The target is ATPase P from Desulfobacteraceae, in a sequence that may represent a single domain. Its binding site spans two helix ends, the loops that follow them and the neighboring strands.

Target sequence: MTIENILFDYNGTLAVDGIPVAGVREKINTHAGKVNFHVITADTFGTVNKALSETACRVVTIPVEDQAKAKAAYLERLGPSVTLACGNGANDEITLKNAALGVAVMLEEGVNTRALMASDLVIRDILDLFAYLEKPGRVTACLRT

Starting minibinder, 63 residues: STEERNKKLAIKAFLRTAIEEGKLPAKDFDEAVKFMLKYIGKDWGLEARRKAFAEFLKRKAAQ

Predicted starting complex, target first:
Amino acid sequence: MTIENILFDYNGTLAVDGIPVAGVREKINTHAGKVNFHVITADTFGTVNKALSETACRVVTIPVEDQAKAKAAYLERLGPSVTLACGNGANDEITLKNAALGVAVMLEEGVNTRALMASDLVIRDILDLFAYLEKPGRVTACLRT
Amino acid sequence: STEERNKKLAIKAFLRTAIEEGKLPAKDFDEAVKFMLKYIGKDWGLEARRKAFAEFLKRKAAQ
Repeated sequence: MTIENILFDYNGTLAVDGIPVAGVREKINTHAGKVNFHVITADTFGTVNKALSETACRVVTIPVEDQAKAKAAYLERLGPSVTLACGNGANDEITLKNAALGVAVMLEEGVNTRALMASDLVIRDILDLFAYLEKPGRVTACLRT
Repeated sequence: STEERNKKLAIKAFLRTAIEEGKLPAKDFDEAVKFMLKYIGKDWGLEARRKAFAEFLKRKAAQ
């Protein structure tokens, strides 16, 4: 499995109470030479863009309505077979199911049960995602059928 | 802008990786950053960065 893209939701995935998880921006910057990072959000006030300044990622703004469809369409444009998706909400269900690897993220805000059931694995700390990039054997062991 | 700053960071990360992999001499880092910022438009994903880097190396070899 060759992952070229990582697609993040913002709230409840990269951030708690709107504040990026400590260290996550640094981890994105560390890995941006080998992976495209995308952060998809309905934030119309530009607060996510501001929070992710100095971060080697593309912030993608989508309409407030029909977010699940917009996220799925963006995943299709990226190429599901080369994309890892991370999310926690009901509007992430389709992207978590359809991506090459769907990672449900259970931070303090919780994880929606549809998102959890659509995913391939769950993590409690978004920083653990980057450990998988550094040590892909962990993901292989978890996915073993 | 935020987008332009993030683009520059992604280009620098790509070129640092290229140096680590022996594909770019460290002394050429600043020149490569300048070239890629100019060459790459609004699509600055890995494929665009790979294409721009290949063009940089091609022009460098022709000097």

At the outset, the binder's first helix lies along target Glu54 to Arg58 and reaches Ala32 and Lys34. A binder loop meets target Cys57 and Arg58, while the third helix engages target Ala32 and Lys34 to Asn36. All binding effects here are estimated from computed structures, and none has been tested experimentally. Each variant carries swaps in the binder and is compared with the parent sequence, the best design up to that point.

What happens with N6R and A13V, both in the first helix?

Result: Predicted binding is stronger, and this variant becomes the parent sequence. Binder Asn6 hydrogen-bonds to the target backbone at Thr55 and Cys57. The longer Arg6 bonds to the backbone of target Asn49, Leu52 and Cys57 and to the Asn49 side chain, and also rests against Val59. Binder Val13 touches target Ala32, as alanine does. Arginine's reach probably explains the gain, though the swaps are not separated.

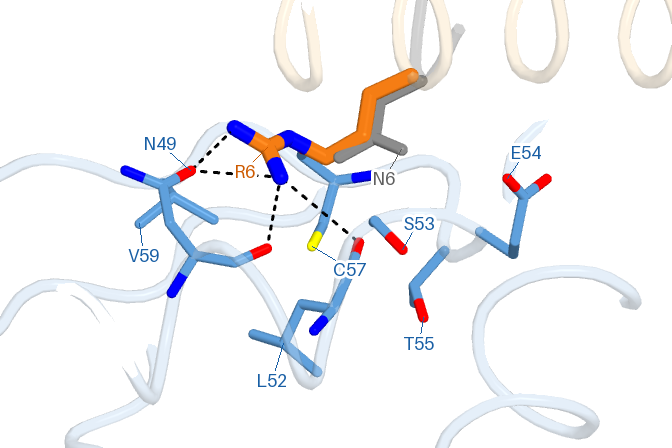
N6R near target Asn49, Leu52, Thr55 and Cys57, with the old side chain gray, the new one orange and target residues blue. In every panel, a dashed line is a polar contact in that particular model; some don't hold up in repeat predictions, and the text doesn't count them.

How does R6K fare alongside L46F in the third helix?

Result: Predicted binding is far weaker. No reliable bound arrangement emerges, so the new contacts are unknown. Lysine may fail to reproduce arginine's hydrogen bonds, or phenylalanine may fit poorly where binder Leu46 meets target Gly33 to Asn36.

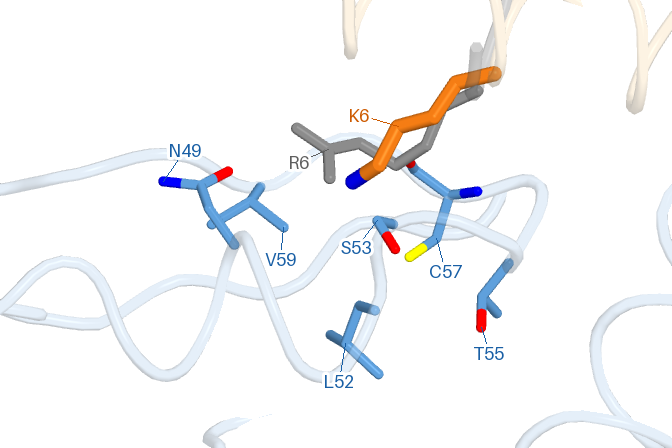
R6K with target Asn49, Leu52, Cys57 and Val59.

What about V13S, paired with K42S in the binder's loop?

Result: The pair is predicted to stabilize the complex, and both swaps are carried forward. Binder Ser13 keeps valine's contact with target Ala32 and adds hydrogen bonds to the backbone of Asn29 and Gly33. A small hydroxyl plausibly suits this helix end, where backbone groups are available. Binder Ser42 retains lysine's main-chain bond to target Arg58. The gain comes even though binder Arg6 loses its bond to target Cys57.

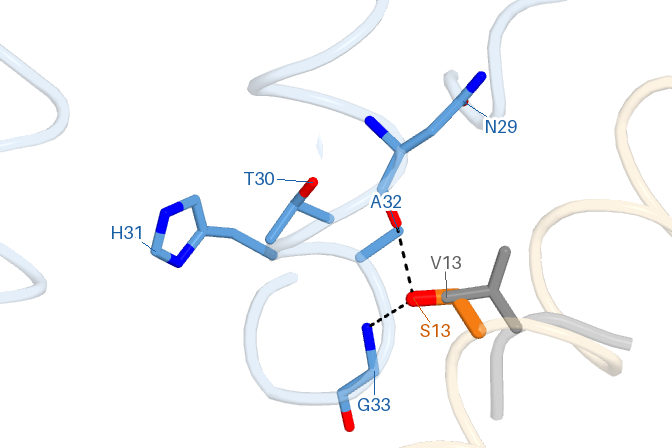
V13S with target Asn29, Ala32 and Gly33.

What follows from R6S together with R49Q in the third helix?

Result: This variant is predicted to destabilize the complex greatly. Binder Ser6 bonds to the target backbone at Thr55 and Cys57 instead of Asn49 and Leu52. Binder Gln49 loses arginine's bonds to target Ala32 and Asn36. Both replacements seem too short to reach the former partners.

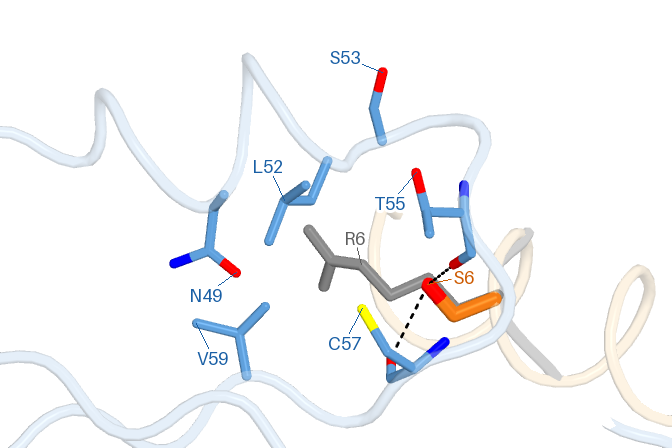
R6S with target Asn49, Leu52, Thr55 and Cys57.

How does the complex respond to K8E and T17V in the first helix?

Result: Predicted binding is stronger, so both swaps join the parent sequence. Binder Val17 lies against target Gly33 as well as Lys34, which threonine already contacts. Replacing a hydroxyl with a methyl may improve the fit against this loop. Neither lysine nor glutamate at binder position 8 consistently meets the target, although an indirect contribution is possible.

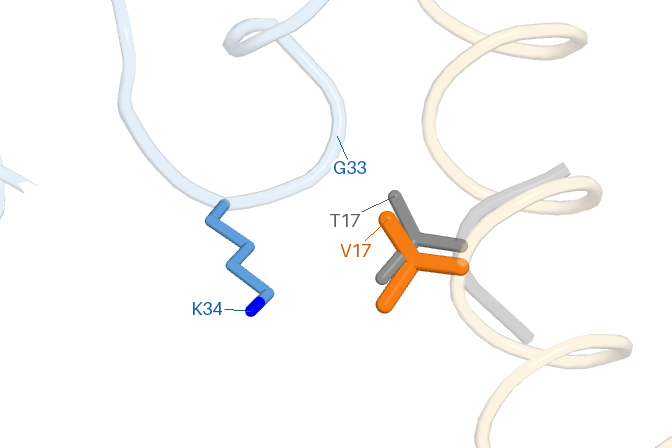
T17V with target Gly33 and Lys34.

What do A10I in the first helix and W44Y in the loop do?

Result: Predicted binding is much weaker. Binder Ile10 contacts target Ala56 and Cys57, where alanine only grazes Ala56. Binder Tyr44 keeps tryptophan's contact with target Arg58 but loses Cys57. The binder's Ser13 hydrogen bonds and its Glu3 salt bridge to target Arg58 also vanish, suggesting that the first helix shifts.

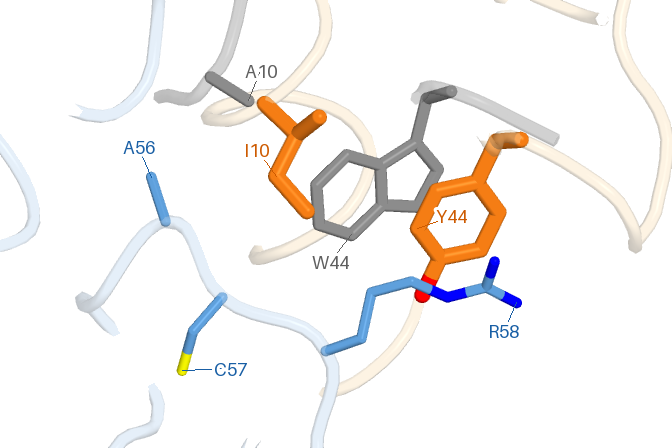
A10I and W44Y with target Ala56, Cys57 and Arg58.

What if R6W is combined with the loop swap D43W?

Result: A large destabilization is predicted. Binder Trp6 lies against target Ala56 to Arg58 without arginine's hydrogen bonds. Binder Trp43 finds no lasting partner, whereas aspartate brushes target Arg58, and binder Ser42 loses its bond to that residue. Aromatic bulk appears to be a poor substitute for these polar contacts.

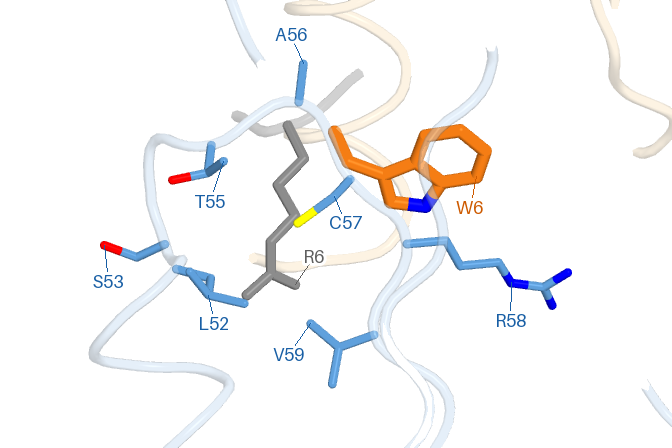
R6W with target Ala56, Cys57 and Arg58.

Where does R6N with W44F lead?

Result: Predicted binding is far weaker. Binder Asn6 returns to target Thr55 and Cys57, giving up Asn49, Leu52 and Val59. Binder Phe44, like tyrosine, touches target Arg58 but misses Cys57, perhaps because a single ring cannot span both. Binder Glu3 and Ser42 also lose their links to target Arg58.

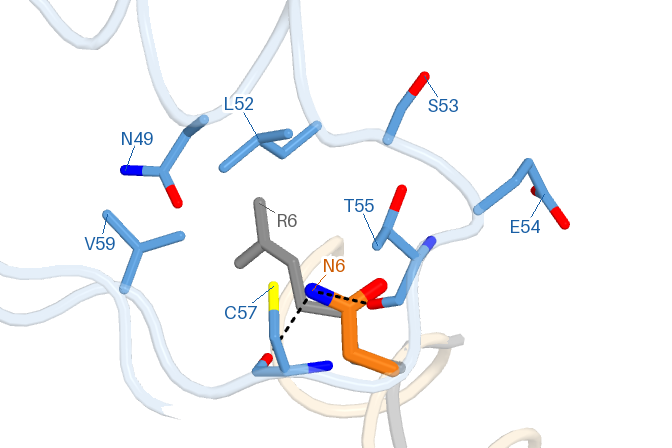
R6N with target Asn49, Leu52, Thr55 and Cys57.

What is the effect of R6A and L9A, a helical turn apart?

Result: Predicted binding is weaker. Binder Ala6 replaces arginine's network with a main-chain bond to the backbone of target Ser53. Binder Ala9 keeps leucine's contact with target Ala56 but loses Glu54, whose salt bridge to binder Arg5 also breaks. The contacts do not settle why this setback is milder than others that remove Arg6.

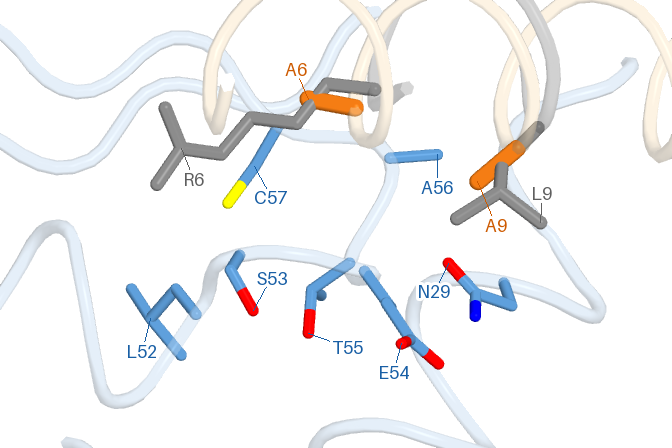
R6A and L9A with target Ser53, Glu54 and Ala56.

How does R6N behave when its partner is D43N?

Result: The swaps are predicted to destabilize the complex severely. Binder Asn6 engages target Thr55 in place of arginine's partners, while binder residue 43 only skims target Arg58 before and after. Losing arginine is therefore the likelier cause.

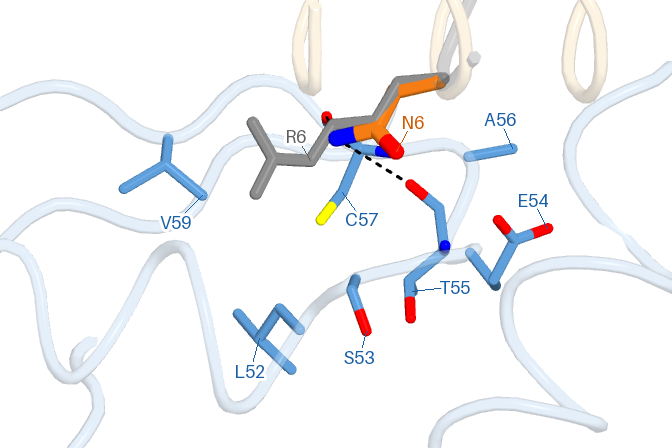
R6N with target Leu52, Thr55 and Val59.

What comes of the first-helix neighbors S13L and F14L?

Result: Predicted binding is much weaker, and the binder cannot be placed with confidence. Leucine lacks the hydroxyl of binder Ser13 and may crowd a spot that accepts alanine, valine and serine. Binder Phe14 hardly reaches target Gly33, but replacing it could disturb the binder's fold.

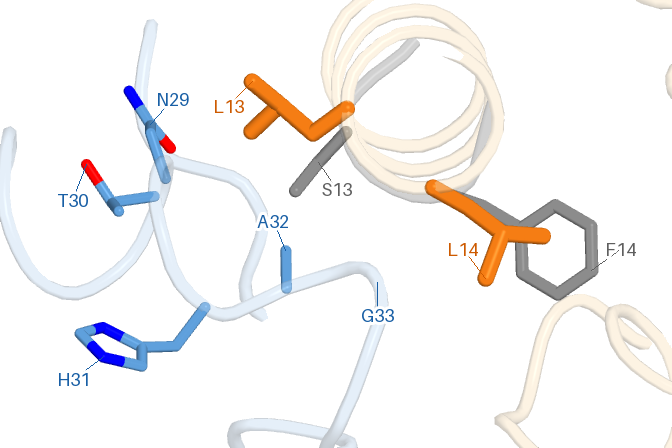
S13L and F14L with target Asn29, Ala32 and Gly33.

What about G45L and L46R, where the loop enters the third helix?

Result: The complex is predicted to be far less stable. Binder Leu45 contacts target Asn36 and Arg58, where glycine offers little. Binder Arg46 bonds to the backbone of target Gly33 and Lys34 but gives up leucine's packing against Val35 and Asn36. The binder's Glu3 salt bridge and its Ser13 bond to target Gly33 disappear too. Lost packing or a strained loop may outweigh the additions.

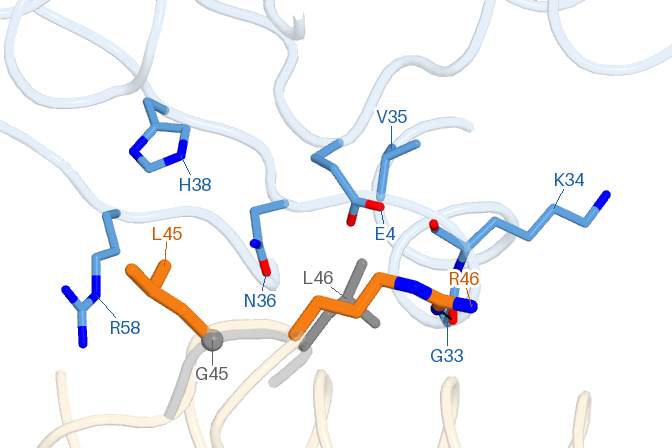
G45L and L46R with target Gly33, Lys34, Val35, Asn36 and Arg58.

How do R6T and F14K compare with the parent sequence?

Result: Predicted binding is far weaker. Binder Thr6 merely brushes the target loop around Thr55, without arginine's bonds. Binder residue 14 remains marginal to target Gly33, and a new bond from binder Ser13 to the target Ala32 backbone apparently cannot compensate.

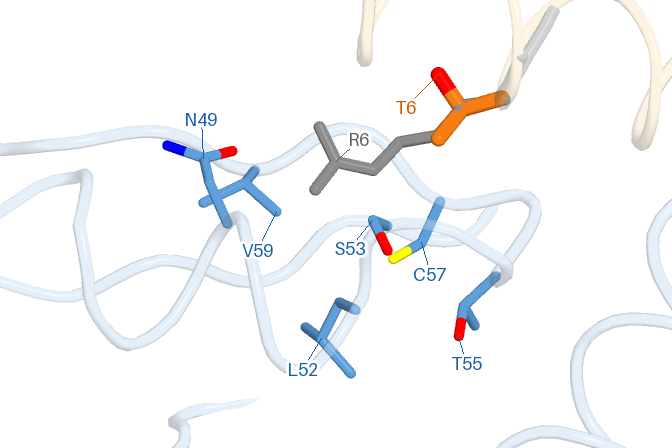
R6T with target Leu52, Ser53, Thr55 and Cys57.

What happens with R5K in the first helix and S42G in the loop?

Result: Predicted binding is essentially unchanged, and the parent sequence stays. Binder Lys5 still leans on target Glu54 but lacks arginine's salt bridge, suggesting that the bridge is dispensable. Binder Gly42 preserves the bond to target Arg58, which needs only the binder's main chain.

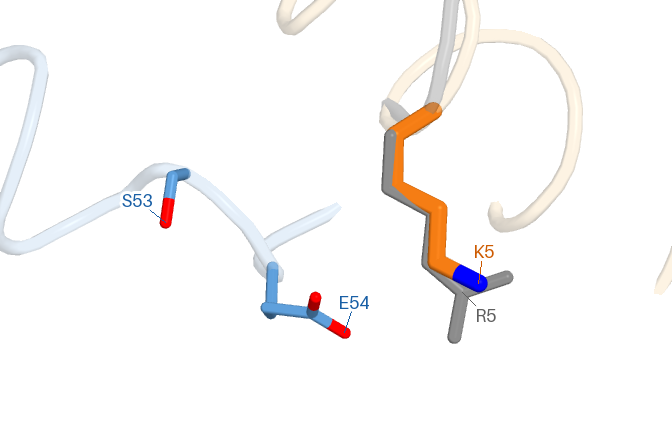
R5K with target Ser53 and Glu54.

What does R6I do in company with W44Y?

Result: Together they are predicted to destabilize the complex greatly. Binder Ile6 touches target Ala56, but its hydrocarbon side chain cannot supply arginine's hydrogen bonds. Binder Tyr44 again misses target Cys57. Either loss could contribute.

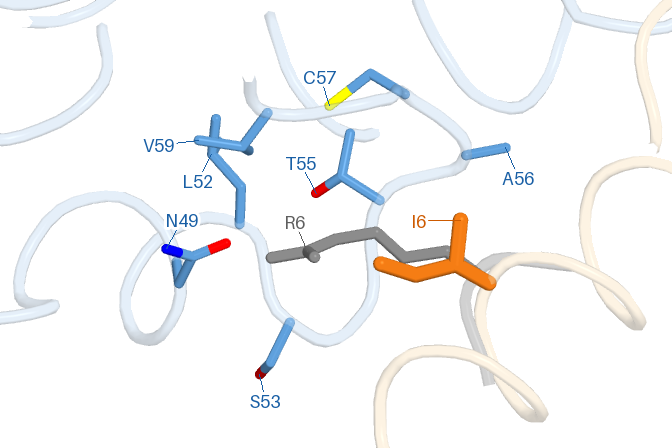
R6I with target Asn49, Leu52 and Ala56.

And R6N with V33A, in the binder's second helix?

Result: Predicted binding is much weaker. Binder Asn6 bonds to the target backbone at Glu54 and Thr55 instead of Asn49 and Leu52. Binder residue 33 makes no persistent target contact in either form, which points toward position 6, though an effect on folding remains possible.

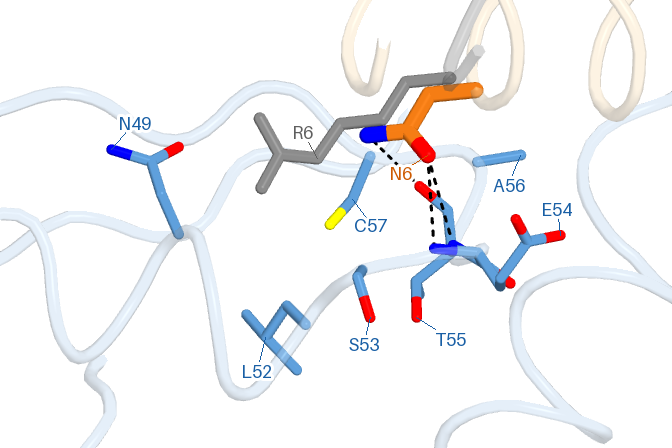
R6N with target Asn49, Leu52, Glu54 and Thr55.

How does the pairing of L9N and L46H fare?

Result: It is predicted to destabilize the complex. Binder Asn9 trades packing against target Glu54 and Ala56 for a bond to the Glu54 backbone. Binder His46 bonds to target Gly33 but no longer nestles against Val35 and Asn36, and binder Ser13 loses its own Gly33 bond. The new polar contacts seem not to repay these losses.

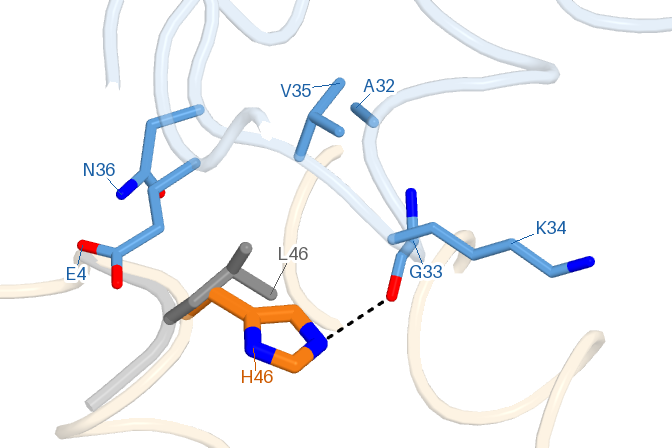
L46H with target Gly33, Lys34, Val35 and Asn36.

What follows from L9A with S42N?

Result: Predicted binding is about the same, so the parent sequence is kept. Binder Ala9 retains target Ala56 but loses Glu54, and binder Asn42 loses the main-chain bond to target Arg58. New contacts from binder Arg5 and Arg6 around target Ser53 may compensate. This tolerance suggests that R6A drives the earlier loss with R6A and L9A.

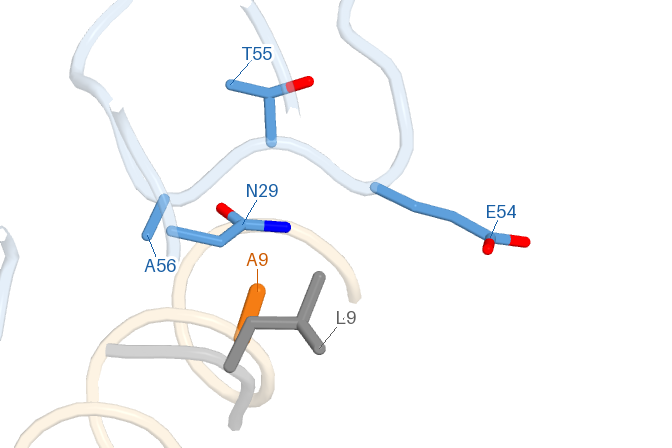
L9A with target Glu54, Thr55 and Ala56.

The best design overall carries N6R, K8E, A13S, T17V and K42S. Its predicted binding is far stronger than the starting binder's, and its interface is modeled with confidence.

Final sequence: STEERRKELAIKSFLRVAIEEGKLPAKDFDEAVKFMLKYIGSDWGLEARRKAFAEFLKRKAAQ

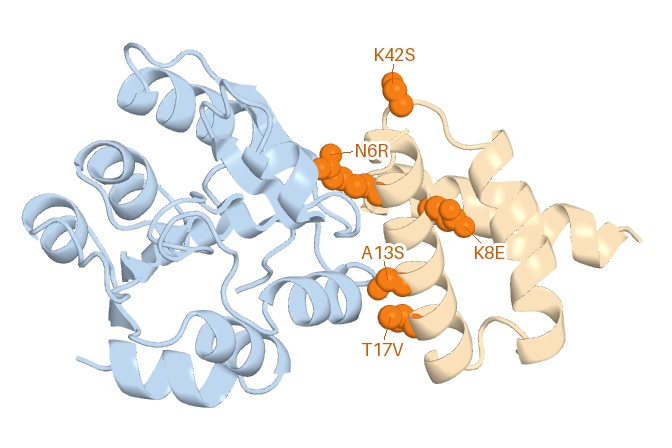
The whole final complex, with the target pale blue, the binder pale orange and side chains that differ from the start as orange spheres.

What, then, does this target want? The predictions favor a first helix that hydrogen-bonds to the target's backbone at both helix ends: a long arginine at binder position 6 for target Asn49 and Leu52, and a small serine at binder position 13 for target Asn29 and Gly33. Every variant that removes Arg6 has weaker predicted binding, although each also carries a second swap.

Around those bonds, the predictions favor binder Val17 against target Gly33 and Lys34, the broad ring of binder Trp44 across target Cys57 and Arg58, nonpolar binder Leu46 along target Lys34 to Asn36, and binder Arg49 bonding to target Ala32 and Asn36. Binder positions 5 and 42 appear permissive, and position 9 can accept alanine. With the caution that paired swaps share their outcomes, the predictions argue against added bulk at binder positions 10, 13 and 45, smaller rings at 44, and trading the leucine packing at 9 and 46 for polar contacts.